Reading the interface of a minibinder, mutation by mutation

The target is the N,N'-diacetylchitobiose-specific phosphotransferase enzyme IIA component from Vibrionaceae: MSKIDLNENSPLLSEEYLMGLLCSAGNARSATMEAMRHARTGDIEESLKLLDQADEMLNKVHKDQTYLIGLDEGEGKIKMTLILTHIQDHIMTGMLCRDIASEIIELHKINRSK

The starting design is a 77-residue minibinder: SKYEEAEELIEELAKLNPERAERLRNILDRVAEHYQIFIRKAEAQGADEAKEYLEEMMEINFSVLIGFIRLAIAVNS

In silico complex, binder last:
């Protein structure tokens, strides 16, 4: 787990950091969508590989954000702006998309077996 | 509430496919925990618009999950 600095003007609240989180969530969603496309054509092994990649991206981002917000509990250092709430929503919807995709891939496996 | 509805459906799915039900339970709890952390922080700061947005999105994600749980039950029945 990365070391997180909670000092005033923390880089974890910078525009660059926030855009990085959005990019990571988007990349994970893209890998998830590609995984489902491979499952549709029966390439289950590649599908699962892509889901693992999405998992790694999402878990890292989610852990950093949850840890940061949890450490700031009650101190008020992290302001809940609309941009930050939008980023949290993208992270969670990306995670939900990935988790549902895992279940959809399993359904494809069942449908293609005899 | 939507969370309770999802829990009831997961219990039904568990009778058919306990492994998938456990995974969907973990997903449900993760969604709830994530949004509640940020909802509580928004509430503590009086950030009413952020709180409202997060509550709406949490309910939407629960609804999406409920829909998939119903599909999973239908496939296993």
């Amino acid at each position: 787990m990365s070391k997180i600095d909670l000092n005033e003007n923390s880089p974890l609240l910078s525009e660059e950091y926030l855009m990085g989180l959005l990019c990571s969530a988007g990349n994970a969603r893209s890998a998830t969508m590609e995984a489902m496309r491979h499952a549709r054509t029966g390439d289950i092994e590649e599908s699962l590989k892509l889901l693992d990649q999405a998992d790694e991206m999402l878990n890292k981002v989610h852990k950093d954000q949850t840890y940061l917000i949890g450490l700031d509990e009650g101190e008020g250092k992290i302001k809940m702006t609309l941009i930050l709430t939008h980023i949290q929503d993208h992270i969670m919807t990306g995670m939900l998309c990935r988790d549902i995709a895992s279940e959809i891939i399993e359904l494809h496996k069942i449908n293609r077996s005899k | 509430s939507k969370y309770e509805e999802a829990e009831e459906l997961i219990e039904e799915l568990a009778k058919l496919n306990p492994e998938r039900a456990e995974r969907l339970r973990n997903i449900l709890d993760r969604v709830a925990e994530h949004y509640q952390i940020f909802i509580r922080k928004a509430e503590a700061q009086g950030a009413d618009e952020a709180k409202e947005y997060l509550e709406e999105m949490m309910e939407i994600n629960f609804s999406v999950l409920i829909g998939f749980i119903r599909l999973a039950i239908a496939v296993n029945s």

The site is mostly helical. At one end, target I69 and D72 lie near a loop carrying I78, K79 and M80. The middle mixes the nonpolar M92 and L96 with the acidic D89 and D99, and the far end presents I100, E103, L107 and I110. The binder meets this surface with its second and third helices.

All structures and binding outcomes here come from computational prediction, and none is measured in an experiment. Each candidate is made from, and compared with, the best design so far, called the template.

1. Is a candidate with K41M and F68A likely to gain or lose predicted affinity? Result: Likely to gain a great deal. In binder helix 2, K41 forms a salt bridge with target D72; methionine gives that up and lies against the nonpolar I69 as well as M80. In helix 3, alanine keeps the contact that F68 makes with target I100, while binder L24 and L71 now reach target E103 and L107. Removing the ring may let the helices settle closer, but neither mutation can be credited alone. Both enter the template.

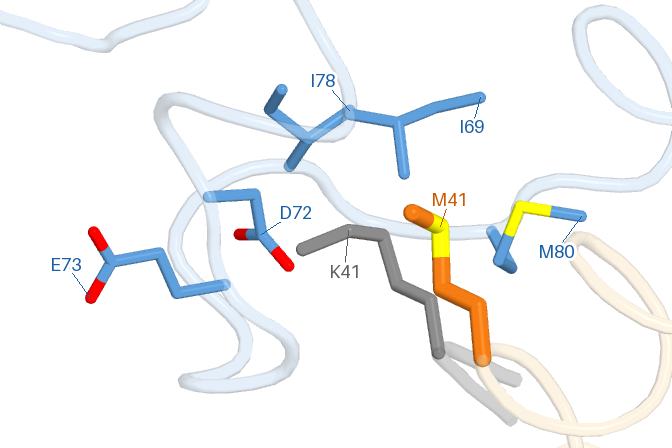
K41M, with the old side chain in gray, the new one in orange, and target I69, D72, E73, I78 and M80 in blue. Each close-up shows one of several predicted models, with close polar atoms joined by dashes; the text follows the consensus of the predictions, so the two can differ.

2. Does A47D leave affinity intact? Result: No, predicted affinity drops. This binder loop position only grazes target M80, as either alanine or aspartate. Small contact shifts elsewhere offer no clear explanation, and the template keeps A47.

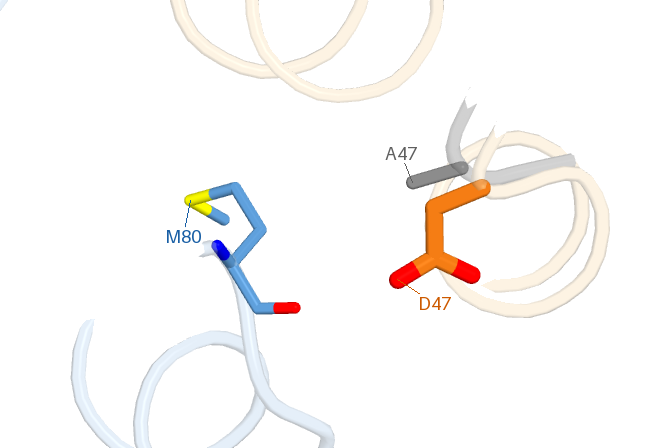
A47D beside target M80.

3. Does the A68Y candidate bind more tightly or more loosely than the template? Result: Far more loosely, by prediction. The binder can no longer be placed on the target with confidence. Its alanine fits against target I100, and a bulky ring probably crowds that spot, so A68 stays.

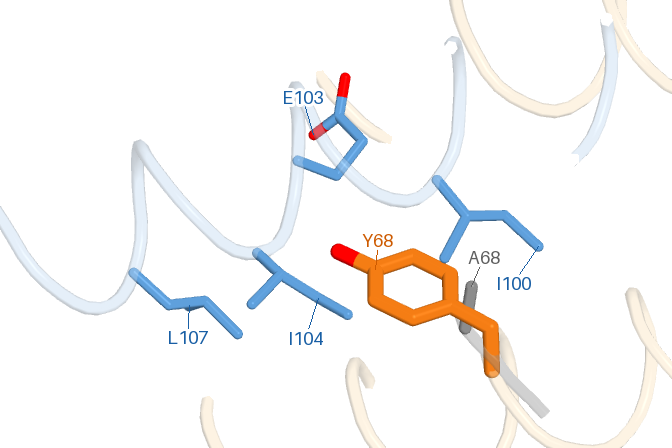
A68Y with target I100, E103, I104 and L107.

4. Are I27Q and A50L together likely to raise or lower predicted affinity? Result: They are expected to lower it sharply. In the template, binder I27 in helix 2 rests against target D99, and A50 in helix 3 against target T85. The candidate yields no reliable complex. The more polar glutamine, the larger leucine or both could be responsible, and neither is kept.

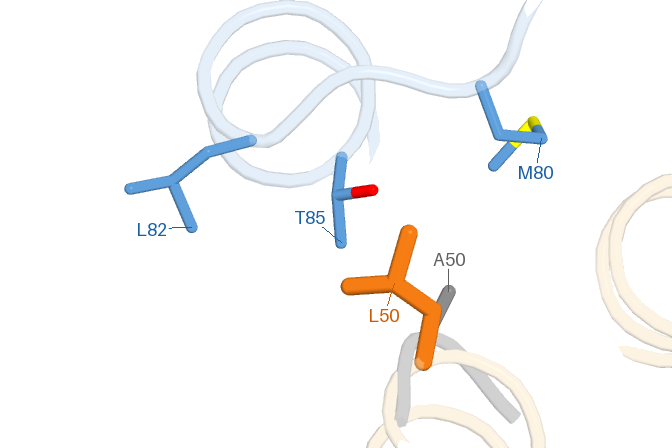
A50L with target M80, L82 and T85.

5. Does affinity hold after I37S? Result: Yes, it is predicted to stay about the same. Binder I37, in helix 2, only brushes target I69, and serine makes no lasting contact with the target. This peripheral side chain seems to contribute little. With nothing gained, the template is unchanged.

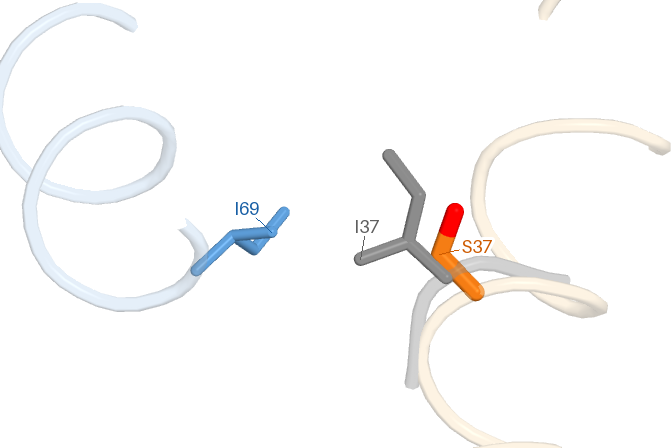
I37S near target I69.

6. Does L71I make binding tighter or looser? Result: Looser, in the prediction. Leucine in binder helix 3 sits against target L107, which isoleucine hardly reaches, and binder A68 also loses target I100. The two side chains are equal in size, but isoleucine branches nearer the backbone, which may spoil the fit. L71 stays.

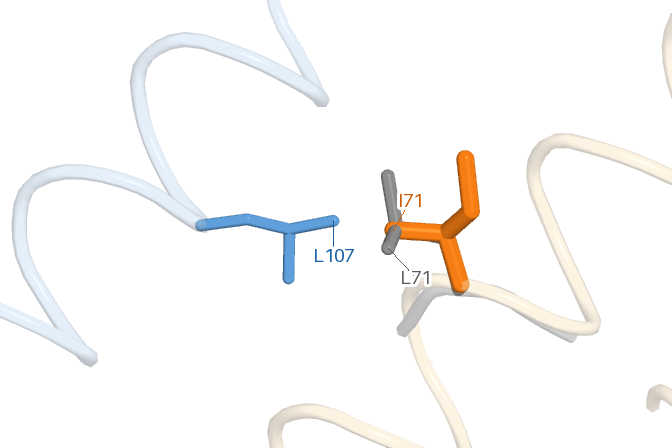
L71I opposite target L107.

7. Is the F38L candidate likely to gain or lose modelled affinity? Result: Likely to lose it. The phenylalanine in binder helix 2 spans target I69, M80 and Q88, whereas leucine retains only Q88. A new hydrogen bond from binder R23 to target S102 does not make up the difference. The patch appears to need the breadth of the ring, and F38 remains.

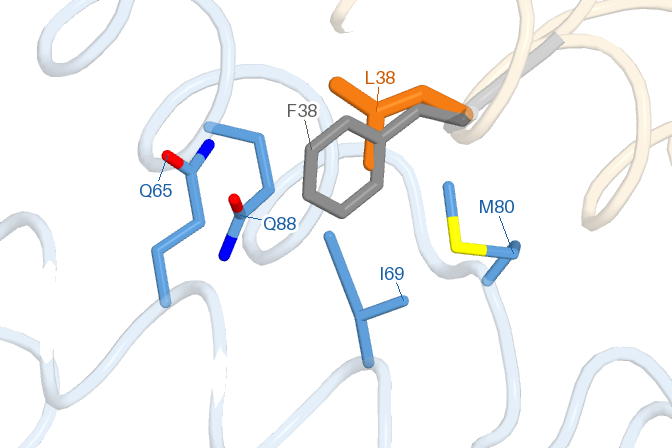
F38L among target Q65, I69, M80 and Q88.

8. Does R20W leave affinity intact? Result: No, computed affinity falls steeply. R20, in binder helix 2, forms salt bridges with target E103 and E106 and touches I110. With tryptophan, no trustworthy arrangement of the complex emerges, so contacts cannot reveal the cause. The large, rigid ring may be hard to accommodate, and the mutation is dropped.

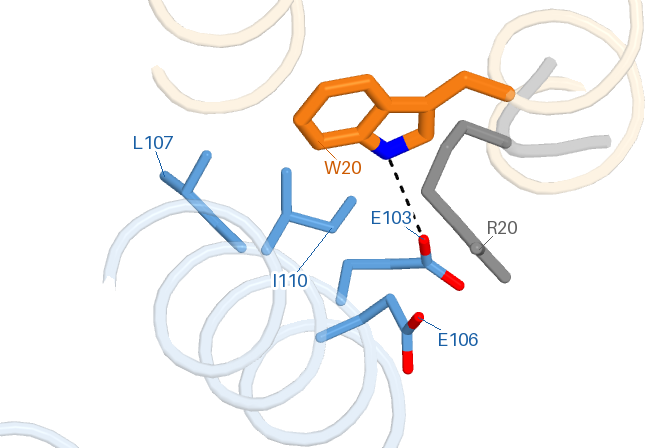
R20W with target E103, E106, L107 and I110.

9. Would the Y35F candidate bind more tightly or more loosely? Result: It is expected to bind more loosely. Either ring in binder helix 2 lies against target M92, but phenylalanine lacks the hydroxyl that hydrogen-bonds to target D89. That is the only chemical difference, so the bond probably matters. The template keeps Y35.

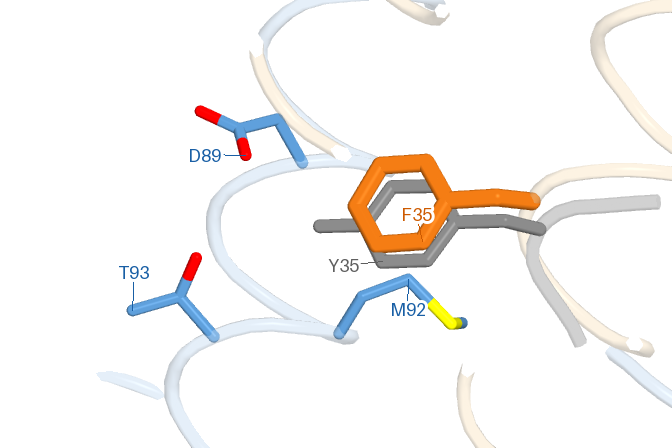
Y35F with target D89, M92 and T93.

10. Is N76W likely to raise or lower computed affinity? Result: It is predicted to lower it greatly. At the end of binder helix 3, asparagine skims target L107, I110 and K114. Tryptophan presses against I110, but binder A72 loses target L107, and binder V75 loses both target I110 and its backbone hydrogen bond to K114. The ring seems to displace its neighbours and is not kept.

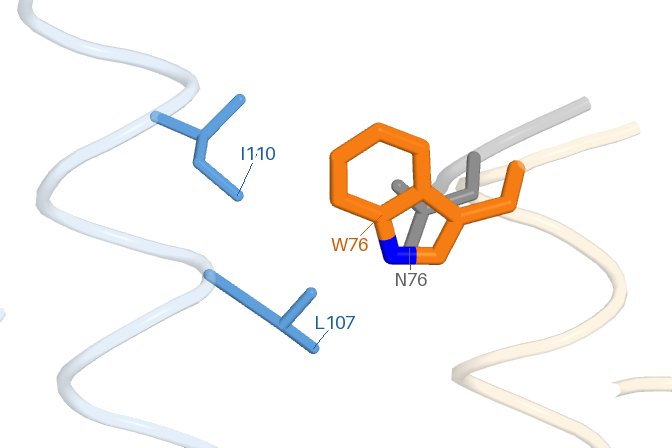
N76W beside target L107 and I110.

11. Is affinity unchanged by E49W? Result: No, modelled affinity drops. Glutamate in binder helix 3 scarcely meets target L82. Tryptophan covers target T81, L82 and T85, but binder A50 loses its contact with T85. The added bulk may disturb an existing close fit, so E49 stays.

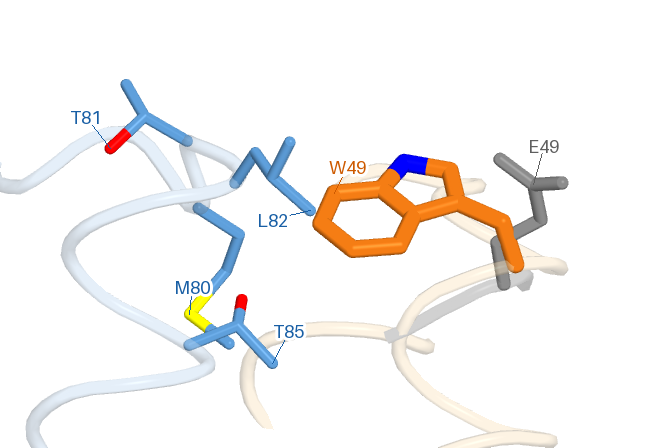
E49W with target M80, T81, L82 and T85.

12. Does I27Y tighten or loosen binding? Result: It is predicted to loosen it greatly. Binder I27 lies against target D99, and with tyrosine the binder's placement becomes uncertain. Isoleucine may suit a confined space between the helices that a long aromatic group cannot enter. The template retains it.

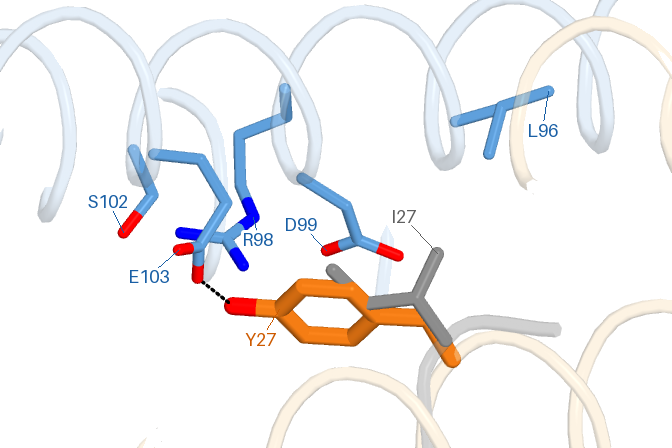
I27Y with target L96, R98, D99, S102 and E103.

13. Is the R20M candidate likely to gain or lose predicted affinity? Result: Likely to gain it. Methionine gives up arginine's salt bridges to target E103 and E106 and settles against L107. Elsewhere, binder Y35 gains a hydrogen bond to target T93, and binder F38 and M41 reach target Q65 and I78. Set beside R20W, this suggests that the charge is dispensable and that a flexible nonpolar chain fits better than a rigid ring. R20M joins the template.

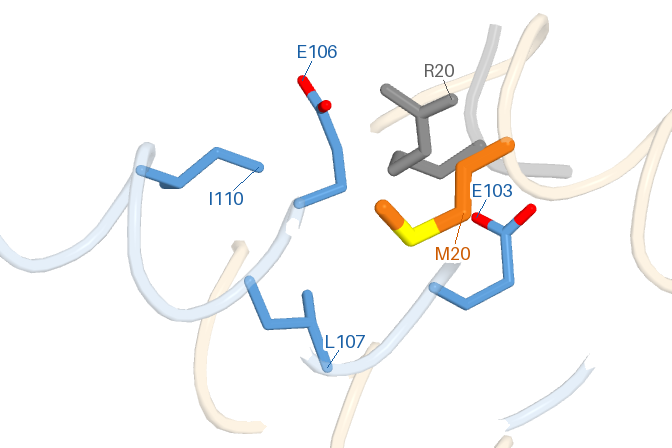
R20M with target E103, E106, L107 and I110.

14. Does V64M leave affinity intact? Result: Yes, predicted affinity is about the same. Valine in binder helix 3 has only a glancing contact with target I100, while methionine lies against both C97 and I100. The cost of immobilizing a flexible chain may offset the extra contact. V64 stays.

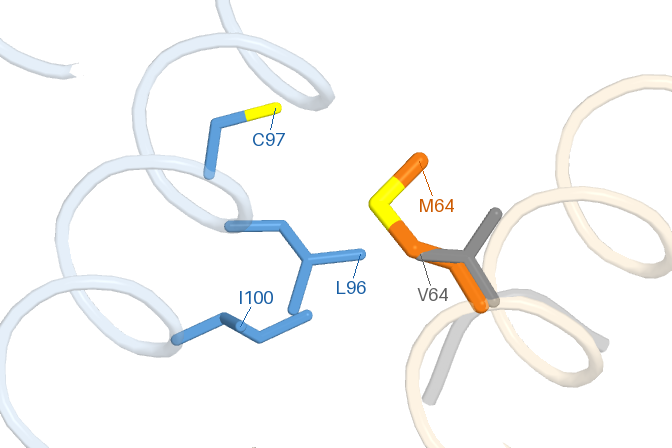
V64M with target L96, C97 and I100.

15. Does a candidate with H34A and A68Q bind more tightly or more loosely? Result: Neither; it is expected to bind about as well. Alanine at 34, in binder helix 2, preserves histidine's contact with target M92. Glutamine at 68 brushes target I100, as alanine does in this template, and also skims E103, I104 and L107. It may bend aside where tyrosine cannot, though the two mutations could also offset each other. Neither is carried forward.

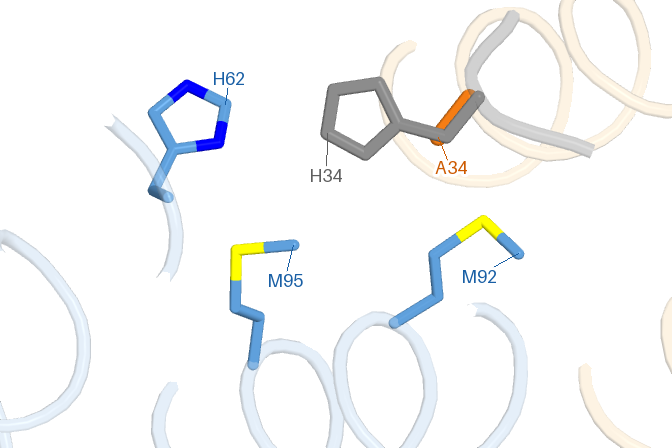
H34A with target H62, M92 and M95.

16. Is A47E likely to raise or lower predicted affinity? Result: Likely neither; affinity is expected to hold. The binder loop residue still grazes target M80 and now also K79. Negative charge alone therefore seems a poor explanation for the A47D result, although the templates differ. A47 remains.

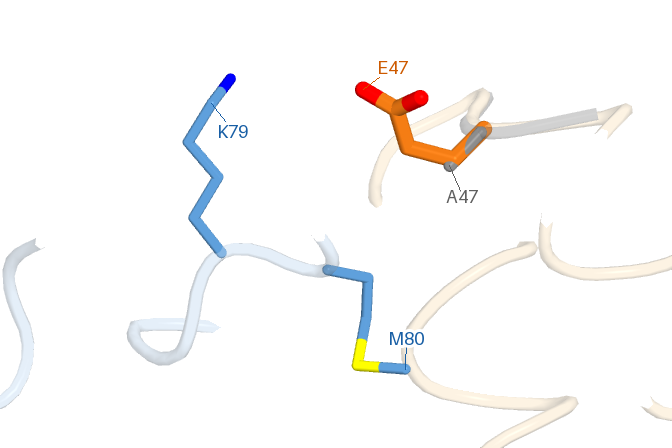
A47E beside target K79 and M80.

17. Do E49Y and N61D leave affinity intact? Result: No, computed affinity drops. In binder helix 3, tyrosine makes fuller contact with target L82 than glutamate does. Aspartate keeps N61's contact with target L96 but loses its hydrogen bond to T93. Binder Y35 also loses its bond to T93, and binder V31 parts from L96. The disrupted polar network is a plausible cause, but the mutations are not tested separately. Both are dropped.

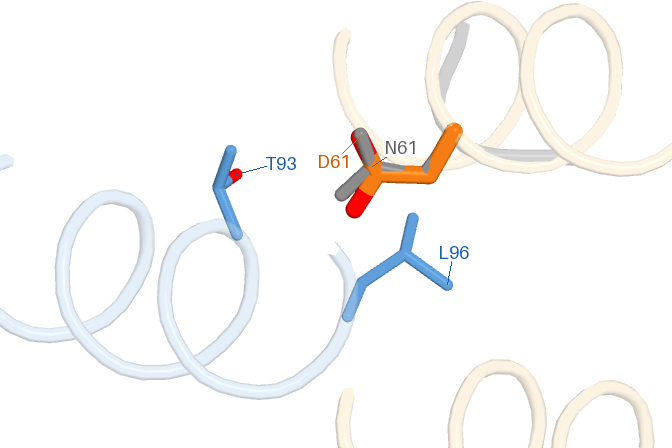
N61D with target T93 and L96.

18. Would Y35L with F38A bind more tightly or more loosely than the template? Result: More loosely, by prediction. Leucine at binder position 35 still meets target M92 but cannot hydrogen-bond to D89 or T93. Alanine at 38 leaves just a faint touch on target M80, where the ring spans Q65, I69, M80, Q88 and M92. Given Y35F and F38L, both mutations probably contribute, and both rings stay.

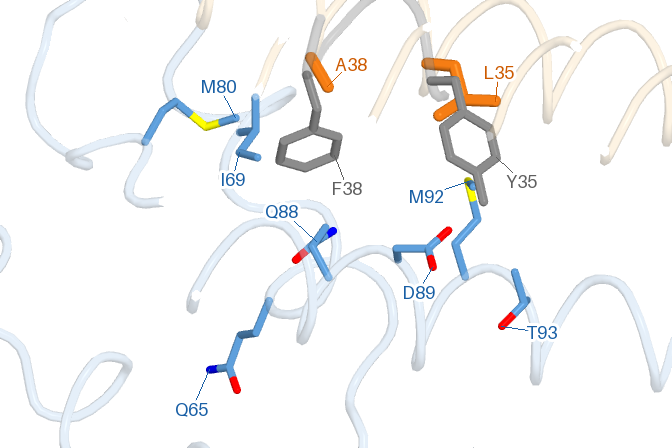
F38A and Y35L with target Q65, I69, M80, Q88, D89, M92 and T93.

19. Is the Q45N candidate likely to gain or lose modelled affinity? Result: Likely to gain it. Glutamine in binder helix 2 hydrogen-bonds to the target loop's backbone at I78 and M80 and lies along K79 and M80. Asparagine, one carbon shorter, keeps all of this and adds a bond to the backbone of target G76. Binder H34 gains a hydrogen bond to target Q65 and binder M41 regains target I69, although binder F38 loses target M80. The shorter amide may fit the loop more closely. Q45N joins the template.

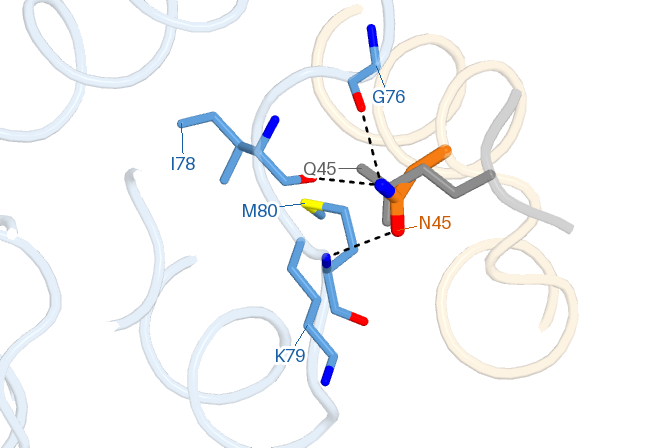
Q45N with target G76, I78, K79 and M80.

The best design carries R20M, K41M, Q45N and F68A, and is predicted to bind far better than the starting design, with a confidently modelled interface: SKYEEAEELIEELAKLNPEMAERLRNILDRVAEHYQIFIRMAEANGADEAKEYLEEMMEINFSVLIGAIRLAIAVNS

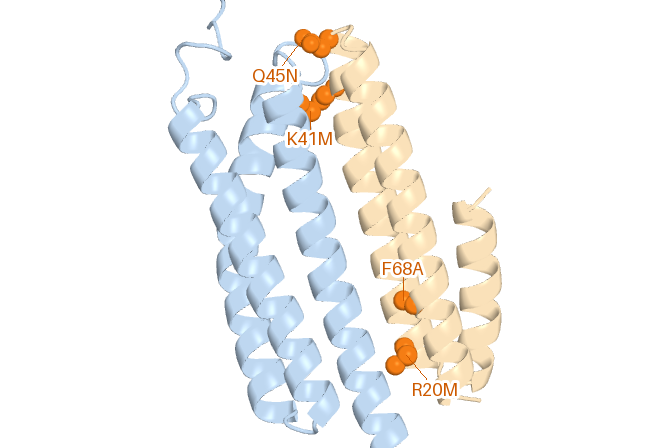
The final complex, with the target in pale blue, the binder in pale orange, and the side chains that differ from the start as orange spheres.

At the target's loop, the predictions favor a short amide at binder position 45 to bond with the backbone, supported by a broad aromatic ring at 38. Methionine at 41 lies against target I69, I78 and M80, though its benefit is seen only together with F68A. In the middle, they favor tyrosine at binder 35, its ring on target M92 and its hydroxyl bonding to D89 and T93, probably helped by asparagine at binder 61. Isoleucine is preferred at binder 27, beside target D99, and binder R30 and R23 keep salt bridges to target D99 and E103, though no candidate tests them.

At the far end, the predictions favor nonpolar side chains around target L107: methionine at binder 20 and leucine at 71, with binder A72 and V75 left undisturbed and a small or flexible residue at 68. Binder positions 37 and 64 tolerate the mutations tried. The predictions argue against aspartate at binder 47, against trimming the aromatic side chains at 35 and 38, and against adding large rings at 20, 27, 49, 68 or 76, even where the ring makes new contacts of its own.